# Nanobody substitutions against a bacterial Gaf sensor protein

The target is a Gaf sensor protein from bacteria.

Target sequence: MTTTESISLEEMVLPLVENVLSKEISLDEKLFSICELLQDNVEHFDWVGFYKADPDVEDQLKLGPFVGEPTDHTTIPYGKGICGQVAVSHQTFVSQDVSEEENYISCSNHVQSEIVVPIMKDDRFVAQIDIDSNTKNSISKEKKELLEKICTLLSNEF

Starting nanobody, numbered sequentially along the chain: EVQLVESGGGLVQPGGSLTLSCAASGFIFEFYYMAWYRQAPGKKRELVAGIAPFNSTDYMDSVKGRFTISRDNAKNSVYLQMNSLRAEDTAVYYCARMVGRSLRVSEVEHWGQGTLVTVSS

Structure prediction before any mutation:
Amino acid sequence: MTTTESISLEEMVLPLVENVLSKEISLDEKLFSICELLQDNVEHFDWVGFYKADPDVEDQLKLGPFVGEPTDHTTIPYGKGICGQVAVSHQTFVSQDVSEEENYISCSNHVQSEIVVPIMKDDRFVAQIDIDSNTKNSISKEKKELLEKICTLLSNEF
Amino acid sequence: EVQLVESGGGLVQPGGSLTLSCAASGFIFEFYYMAWYRQAPGKKRELVAGIAPFNSTDYMDSVKGRFTISRDNAKNSVYLQMNSLRAEDTAVYYCARMVGRSLRVSEVEHWGQGTLVTVSS
Repeated sequence: MTTTESISLEEMVLPLVENVLSKEISLDEKLFSICELLQDNVEHFDWVGFYKADPDVEDQLKLGPFVGEPTDHTTIPYGKGICGQVAVSHQTFVSQDVSEEENYISCSNHVQSEIVVPIMKDDRFVAQIDIDSNTKNSISKEKKELLEKICTLLSNEF
Repeated sequence: EVQLVESGGGLVQPGGSLTLSCAASGFIFEFYYMAWYRQAPGKKRELVAGIAPFNSTDYMDSVKGRFTISRDNAKNSVYLQMNSLRAEDTAVYYCARMVGRSLRVSEVEHWGQGTLVTVSS
């Protein structure tokens, strides 16, 4: 038996994600609900959002559901910024201090660290989750592994 | 450019009804929390009602049961149906786009220009 104090981040969050995914609601509503539950349940997730491969423009990301401060980055070309880099590399990227990143697009004065995790469907890039934190060094291995599991589950929704 | 344009205000008798509308443009409307605020003469601007992207709502206590906020994402519009109006509902009503999920006035990113509602016999 585990107590609430001993429950891992995965044990706390993943059932909530699975519950959202089981509902008969649109993909965008599922993505939005996941943004909400991540921001609510994971410390230092200050901005949580999705970018999708733009259906109308090749090699471009289009902003999907998010929670947090509004952003003017409604589209991002592949290769530009951390998000654009991940759209090309198809690999999770973690920055523990965004001021050290040469290919960083500033979304807000407050952002200090960032993680971007790709969502792959049948080896095709379809979307990514983008997490900004206002705290340096806040992206633990546990948080990275959680997000990668969530993105694997999400691949079945695309 | 973000634009929020309110309409539907006017003079109404106590007990009457009005529907306020807010037309939004310049952003991906469906992904934002939206709210109505109001400001009576000499008073601070206060939350009336808020609505999440997928229709969860919240109301100040004094309007609960009388006012209904709704949204139509296809028309990029937010509505406030006001029933059983009282003299104390007299105010300029503002449509607002929220920064996040908090409905505190400090979390408003963009205000409309407002529409006046006067409840008077």

All structures and binding effects here are computed rather than measured, so they may be mistaken.

## 1. F54R

What does F54R, in the binder's CDR2, do to affinity for the target?

Prediction: It lowers it. The substitution trades an aromatic ring for a flexible, positively charged side chain. Neither this design nor the starting one can be placed reliably on the target, so contacts cannot explain the loss. The starting design remains the baseline.

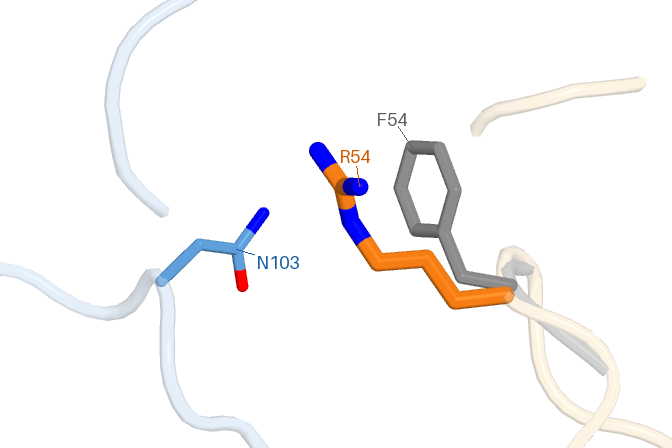
F54R near target N103, with the old binder laid onto the new pose, the old side chain in gray, the new one in orange and the target in blue. The close-ups each come from a single predicted structure, whose polar contacts are dashed; the text counts only contacts that most of the models share.

## 2. F31D and F54N

Would F31D in CDR1, together with F54N in CDR2, disrupt binding?

Prediction: Yes, binding is weakened. Two aromatic side chains give way to small polar ones, which may remove useful packing surface. There is still no trustworthy pose, and the two effects cannot be separated. The baseline stays.

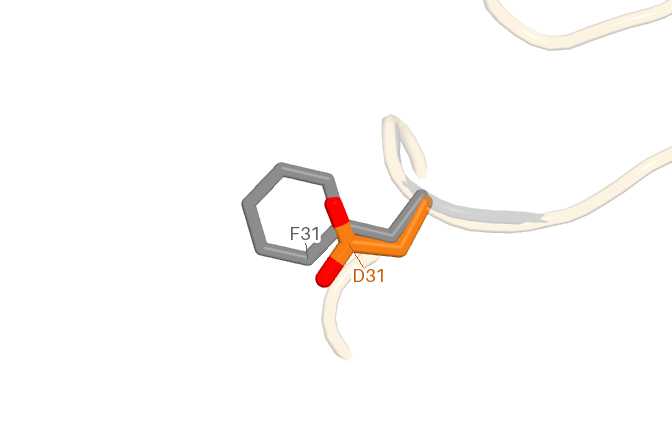
F31D, with the old binder laid onto the new pose and no target residue close enough to draw.

## 3. Y32I and R101K

Would you keep or drop a design with Y32I in CDR1 and R101K in CDR3?

Prediction: Keep it; binding improves. The binder now takes up a well-defined position. Its I32 rests against target F66 and P70, nonpolar partners that suit isoleucine, while its K101 forms a salt bridge with D40 on a target helix. Either substitution or both could be responsible, and both enter the baseline.

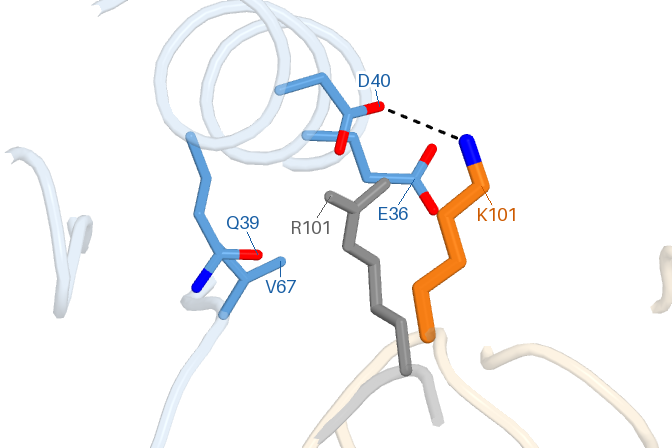
R101K with target E36, Q39, D40 and V67.

## 4. E30R and V99Y

What happens to affinity with E30R in CDR1 and V99Y in CDR3?

Prediction: It falls. Binder E30 sits near the like charge of target D28, and R30 removes that pairing while only grazing D28. Binder V99 brushes target G68 and E69, whereas Y99 makes a backbone-to-backbone hydrogen bond with G68 and lies against E69 and P70. Both changes look helpful, so the contacts do not explain the result. Neither is carried forward.

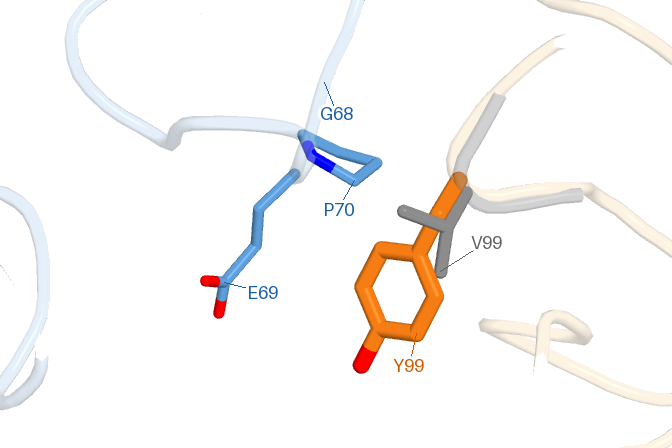
V99Y beside target G68, E69 and P70.

## 5. P53W

Would P53W, in CDR2, disrupt binding to the target?

Prediction: Yes, severely. In the baseline, binder P53 sits against the ring of target F32. With tryptophan there, the binder has no dependable placement. The larger side chain may not fit, or the loop may need proline's restricted backbone to hold its shape. P53 stays.

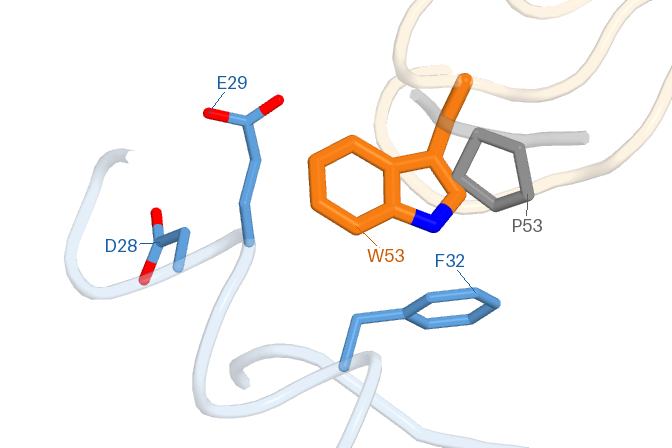
P53W with target D28, E29 and F32.

## 6. E109D

Is E109D, in CDR3, a substitution to keep or to drop?

Prediction: Keep it; binding gets stronger. Binder E109 leans on target P70, while D109, shorter by one carbon and carrying the same charge, hardly reaches it. Drawing a carboxylate back from a nonpolar ring might help, but the contacts alone give no clear reason for the gain. D109 joins the baseline.

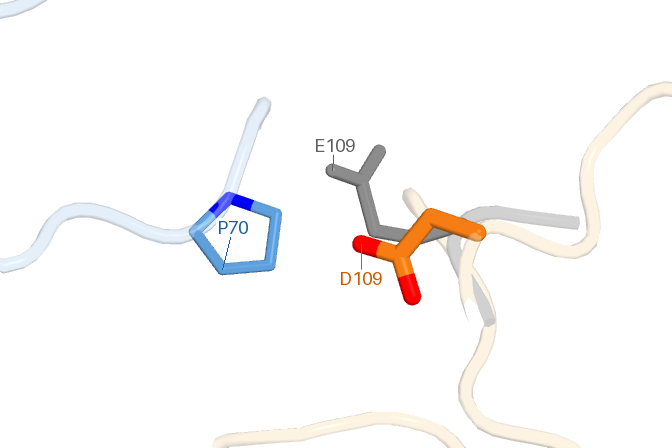
E109D next to target P70.

## 7. F54N and K101R

What do F54N in CDR2 and K101R in CDR3 do to affinity?

Prediction: They lower it sharply. Binder F54 lies across target D28, E29 and F32, and binder K101 pairs with target D40. After the substitutions, the pose becomes uncertain. Asparagine probably cannot cover the helix as a phenyl ring does, and arginine keeps lysine's charge but changes its shape and reach. The loss cannot be assigned to either alone, and the baseline holds.

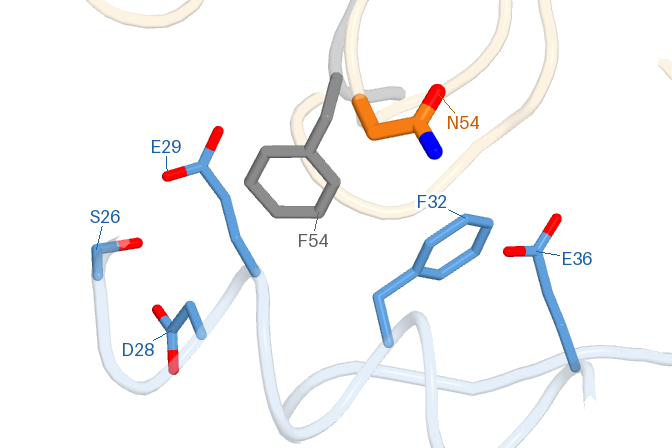
F54N with target S26, D28, E29, F32 and E36.

## 8. I28L and S56R

Would I28L in CDR1 and S56R in CDR2 interfere with binding?

Prediction: No, they greatly enhance it. Binder S56 has no lasting contact with the target, but R56 reaches target E36 to form a salt bridge. Binder I28 touches target L63 and T74, and L28 retains only L63. A second charge pair on the acidic helix is a plausible source of the gain, although leucine may contribute too. Both substitutions pass into the baseline.

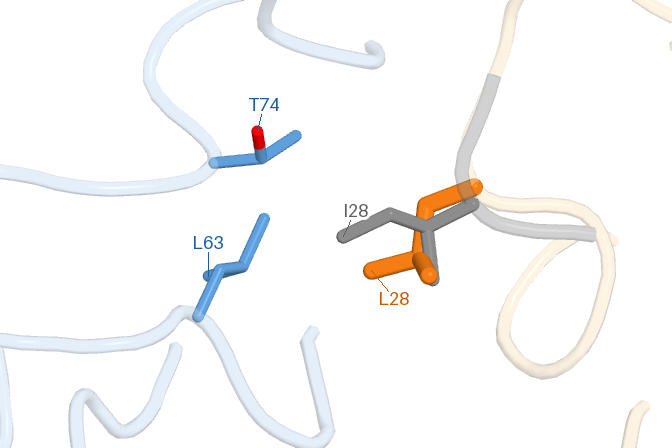
I28L with target L63 and T74.

## 9. R56T and D109W

Would you keep or drop the combination of R56T in CDR2 and D109W in CDR3?

Prediction: Drop it; binding suffers badly. The short, neutral T56 gives up the salt bridge to target E36 and finds no stable partner. Binder W109 settles against target E69 and P70, where D109 only skims P70. The lost charge pair may outweigh the added packing, or the tryptophan may itself be unfavorable. The baseline retains R56 and D109.

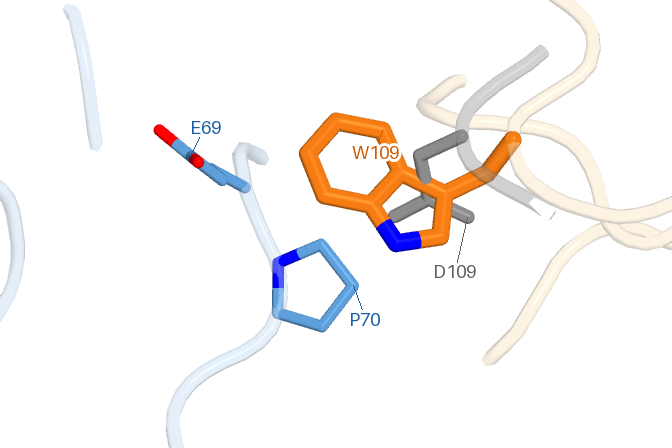
D109W beside target E69 and P70.

## 10. I32Y and Y33V

How does affinity respond to I32Y and Y33V, neighbors in CDR1?

Prediction: It drops steeply. Binder Y32 meets target F66 and P70, just as I32 does. Binder Y33 both rests on target F32 and hydrogen-bonds to target E36, and V33 does neither. New packing elsewhere, of binder R56 on target F32 and binder V99 on target E69, does not compensate. Losing Y33's ring and hydroxyl is a likely cause, though its effect is not isolated. The baseline is unchanged.

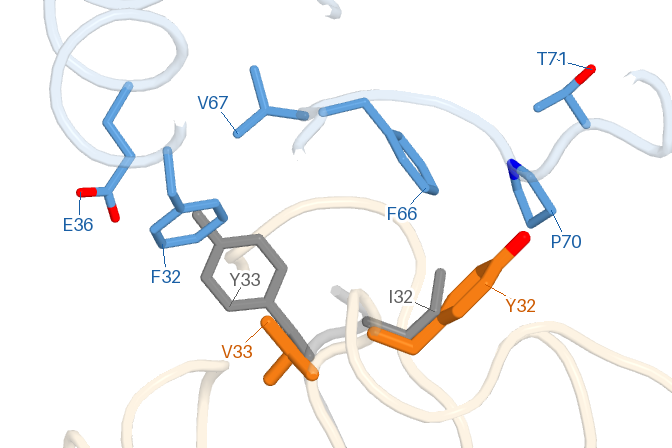
I32Y and Y33V with target residues including F32, E36, F66 and P70.

## 11. L28T and I32Y

Would I32Y disrupt binding if paired instead with L28T, also in CDR1?

Prediction: Yes, binding is reduced. Binder L28 has a hydrophobic partner in target L63, but the smaller, more polar T28 loses it and only grazes target T74. Binder Y32 again preserves the contacts with target F66 and P70, and binder V99 again gains packing on target E69. The missing leucine contact may be the cost, or tyrosine may fit less well than isoleucine. Neither substitution is adopted.

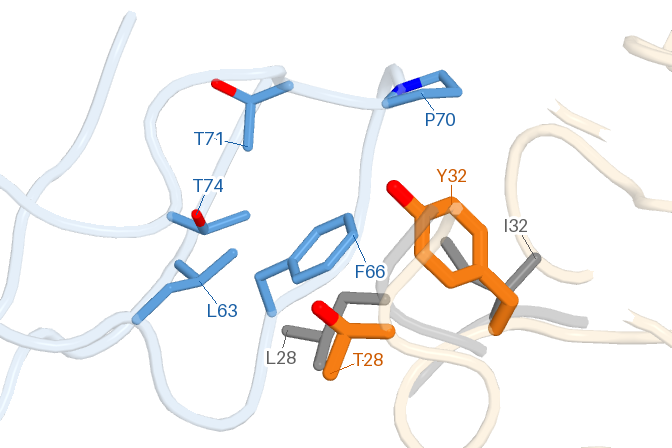
I32Y and L28T with target L63, F66, P70, T71 and T74.

## 12. K101Q

Would you keep the design with K101Q, in CDR3, or drop it?

Prediction: Drop it; binding suffers. The salt bridge to target D40 disappears. In its place, binder Q101 hydrogen-bonds to target Q39 and the backbone of E36, and packs against E36 and V67. Binder V99 also picks up target E69. This single substitution suggests that a positive charge near D40 is worth more than these neutral contacts. K101 remains in the baseline.

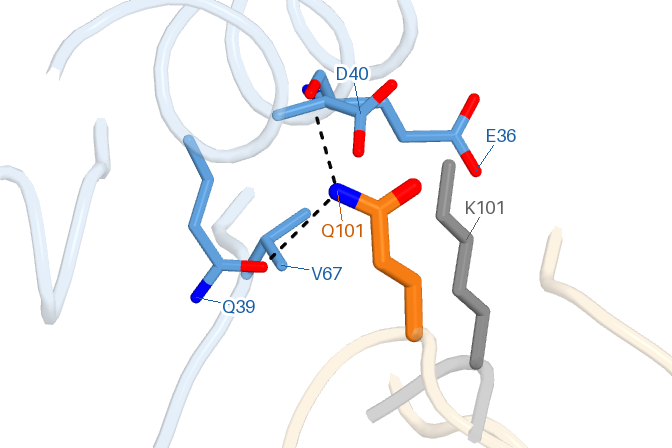
K101Q among target E36, Q39, D40 and V67.

## 13. F54K

What does F54K, in CDR2, do to affinity for the target?

Prediction: It lowers it greatly. Lysine might seem a good match for target D28 and E29, but binder F54 packs against those residues and target F32, and with K54 no reliable pose emerges. Arginine here also fares worse, as do both designs containing asparagine. This patch appears to favor a broad nonpolar ring over a complementary charge. F54 stays.

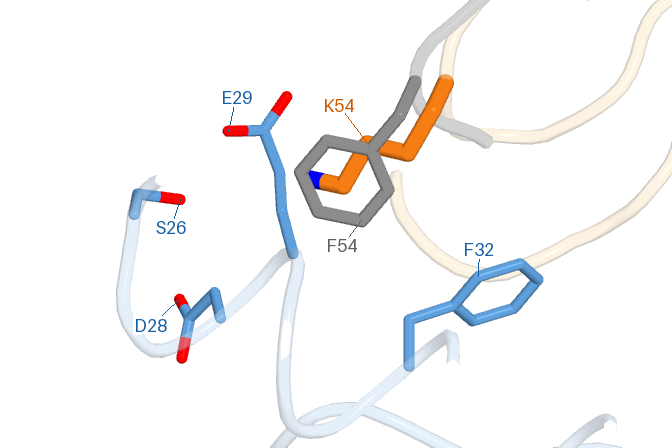
F54K with target S26, D28, E29 and F32.

## 14. Y33P and P53R

Would Y33P in CDR1 and P53R in CDR2 disturb binding?

Prediction: Yes, binding is heavily disrupted. Binder Y33 and P53 both contact target F32, and Y33 adds its hydrogen bond to target E36. With both replaced, the binder's position is unresolved. Stripping the packing around F32 could explain this, as could reshaping two loops by adding one proline and removing another. The baseline stands.

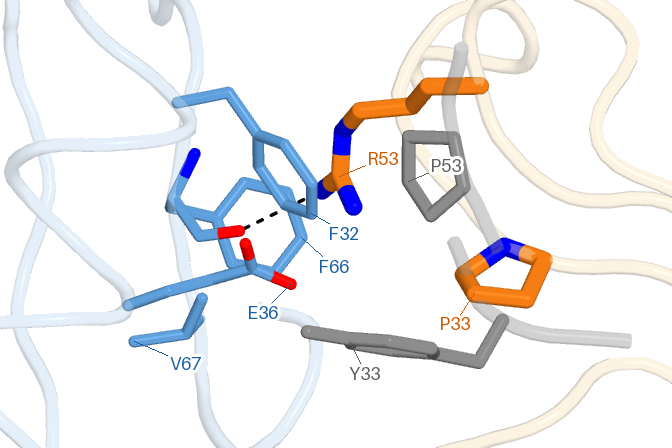
P53R and Y33P with target F32, E36, F66 and V67.

## 15. F31S and R97D

Should a design with F31S in CDR1 and R97D in CDR3 be kept or dropped?

Prediction: Drop it; binding is much weaker. Binder F31 covers G64, P65 and F66 on a target strand, and binder R97 rests against target P70. The new design cannot be positioned with any certainty. Both replacements may be too short to preserve the packing, and R97D also reverses a charge, but their separate effects are unknown. Neither enters the baseline.

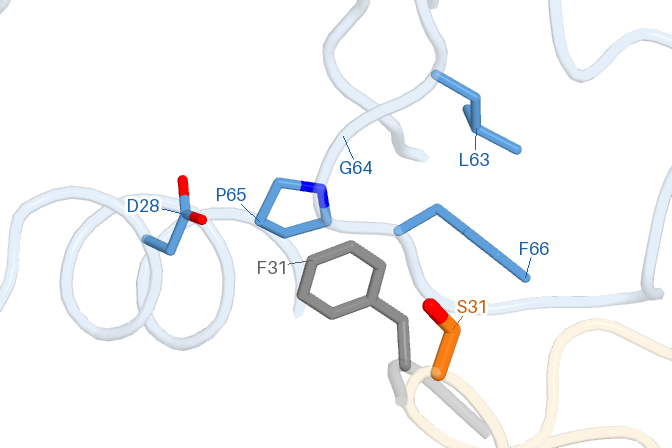
F31S with target D28, L63, G64, P65 and F66.

## What this target wants from a binder

The best overall is design 8, which carries I28L, Y32I, S56R, R101K and E109D and is predicted to bind far better than the start.

Final sequence: EVQLVESGGGLVQPGGSLTLSCAASGFLFEFIYMAWYRQAPGKKRELVAGIAPFNRTDYMDSVKGRFTISRDNAKNSVYLQMNSLRAEDTAVYYCARMVGKSLRVSEVDHWGQGTLVTVSS

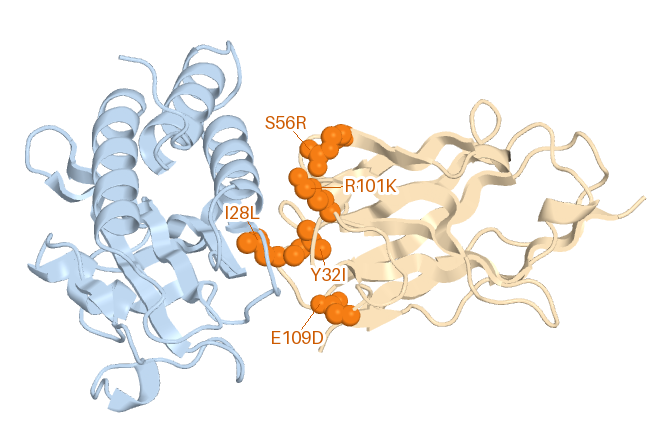
The whole final complex, with the target in pale blue, the binder in pale orange and the side chains that differ from the start as orange spheres.

On the target's helix, the predictions favor rings around F32: binder Y33, whose hydroxyl can also bond to target E36, a compact P53 and an aromatic F54. Farther along, they favor long, positive side chains, with binder R56 pairing with target E36 and binder K101 with target D40.

On the target's strand and adjoining loop, they favor hydrophobic packing: binder L28 on target L63, binder F31 over target G64 to F66, and binder I32 against target F66 and P70. Binder R97 also rests on P70, and nearby, at binder position 109, aspartate is preferred to glutamate.

The predictions argue against positive charge at binder position 54, tryptophan at 53 and neutral glutamine at 101. Less directly, since those substitutions come in pairs, they discourage small or polar replacements at 28, 31 and 33, and the loss of arginine at 56 or 97. Extra contacts alone are a poor guide: the designs with Y99, W109 or Q101 all gain some, yet each is predicted to bind less well than its baseline.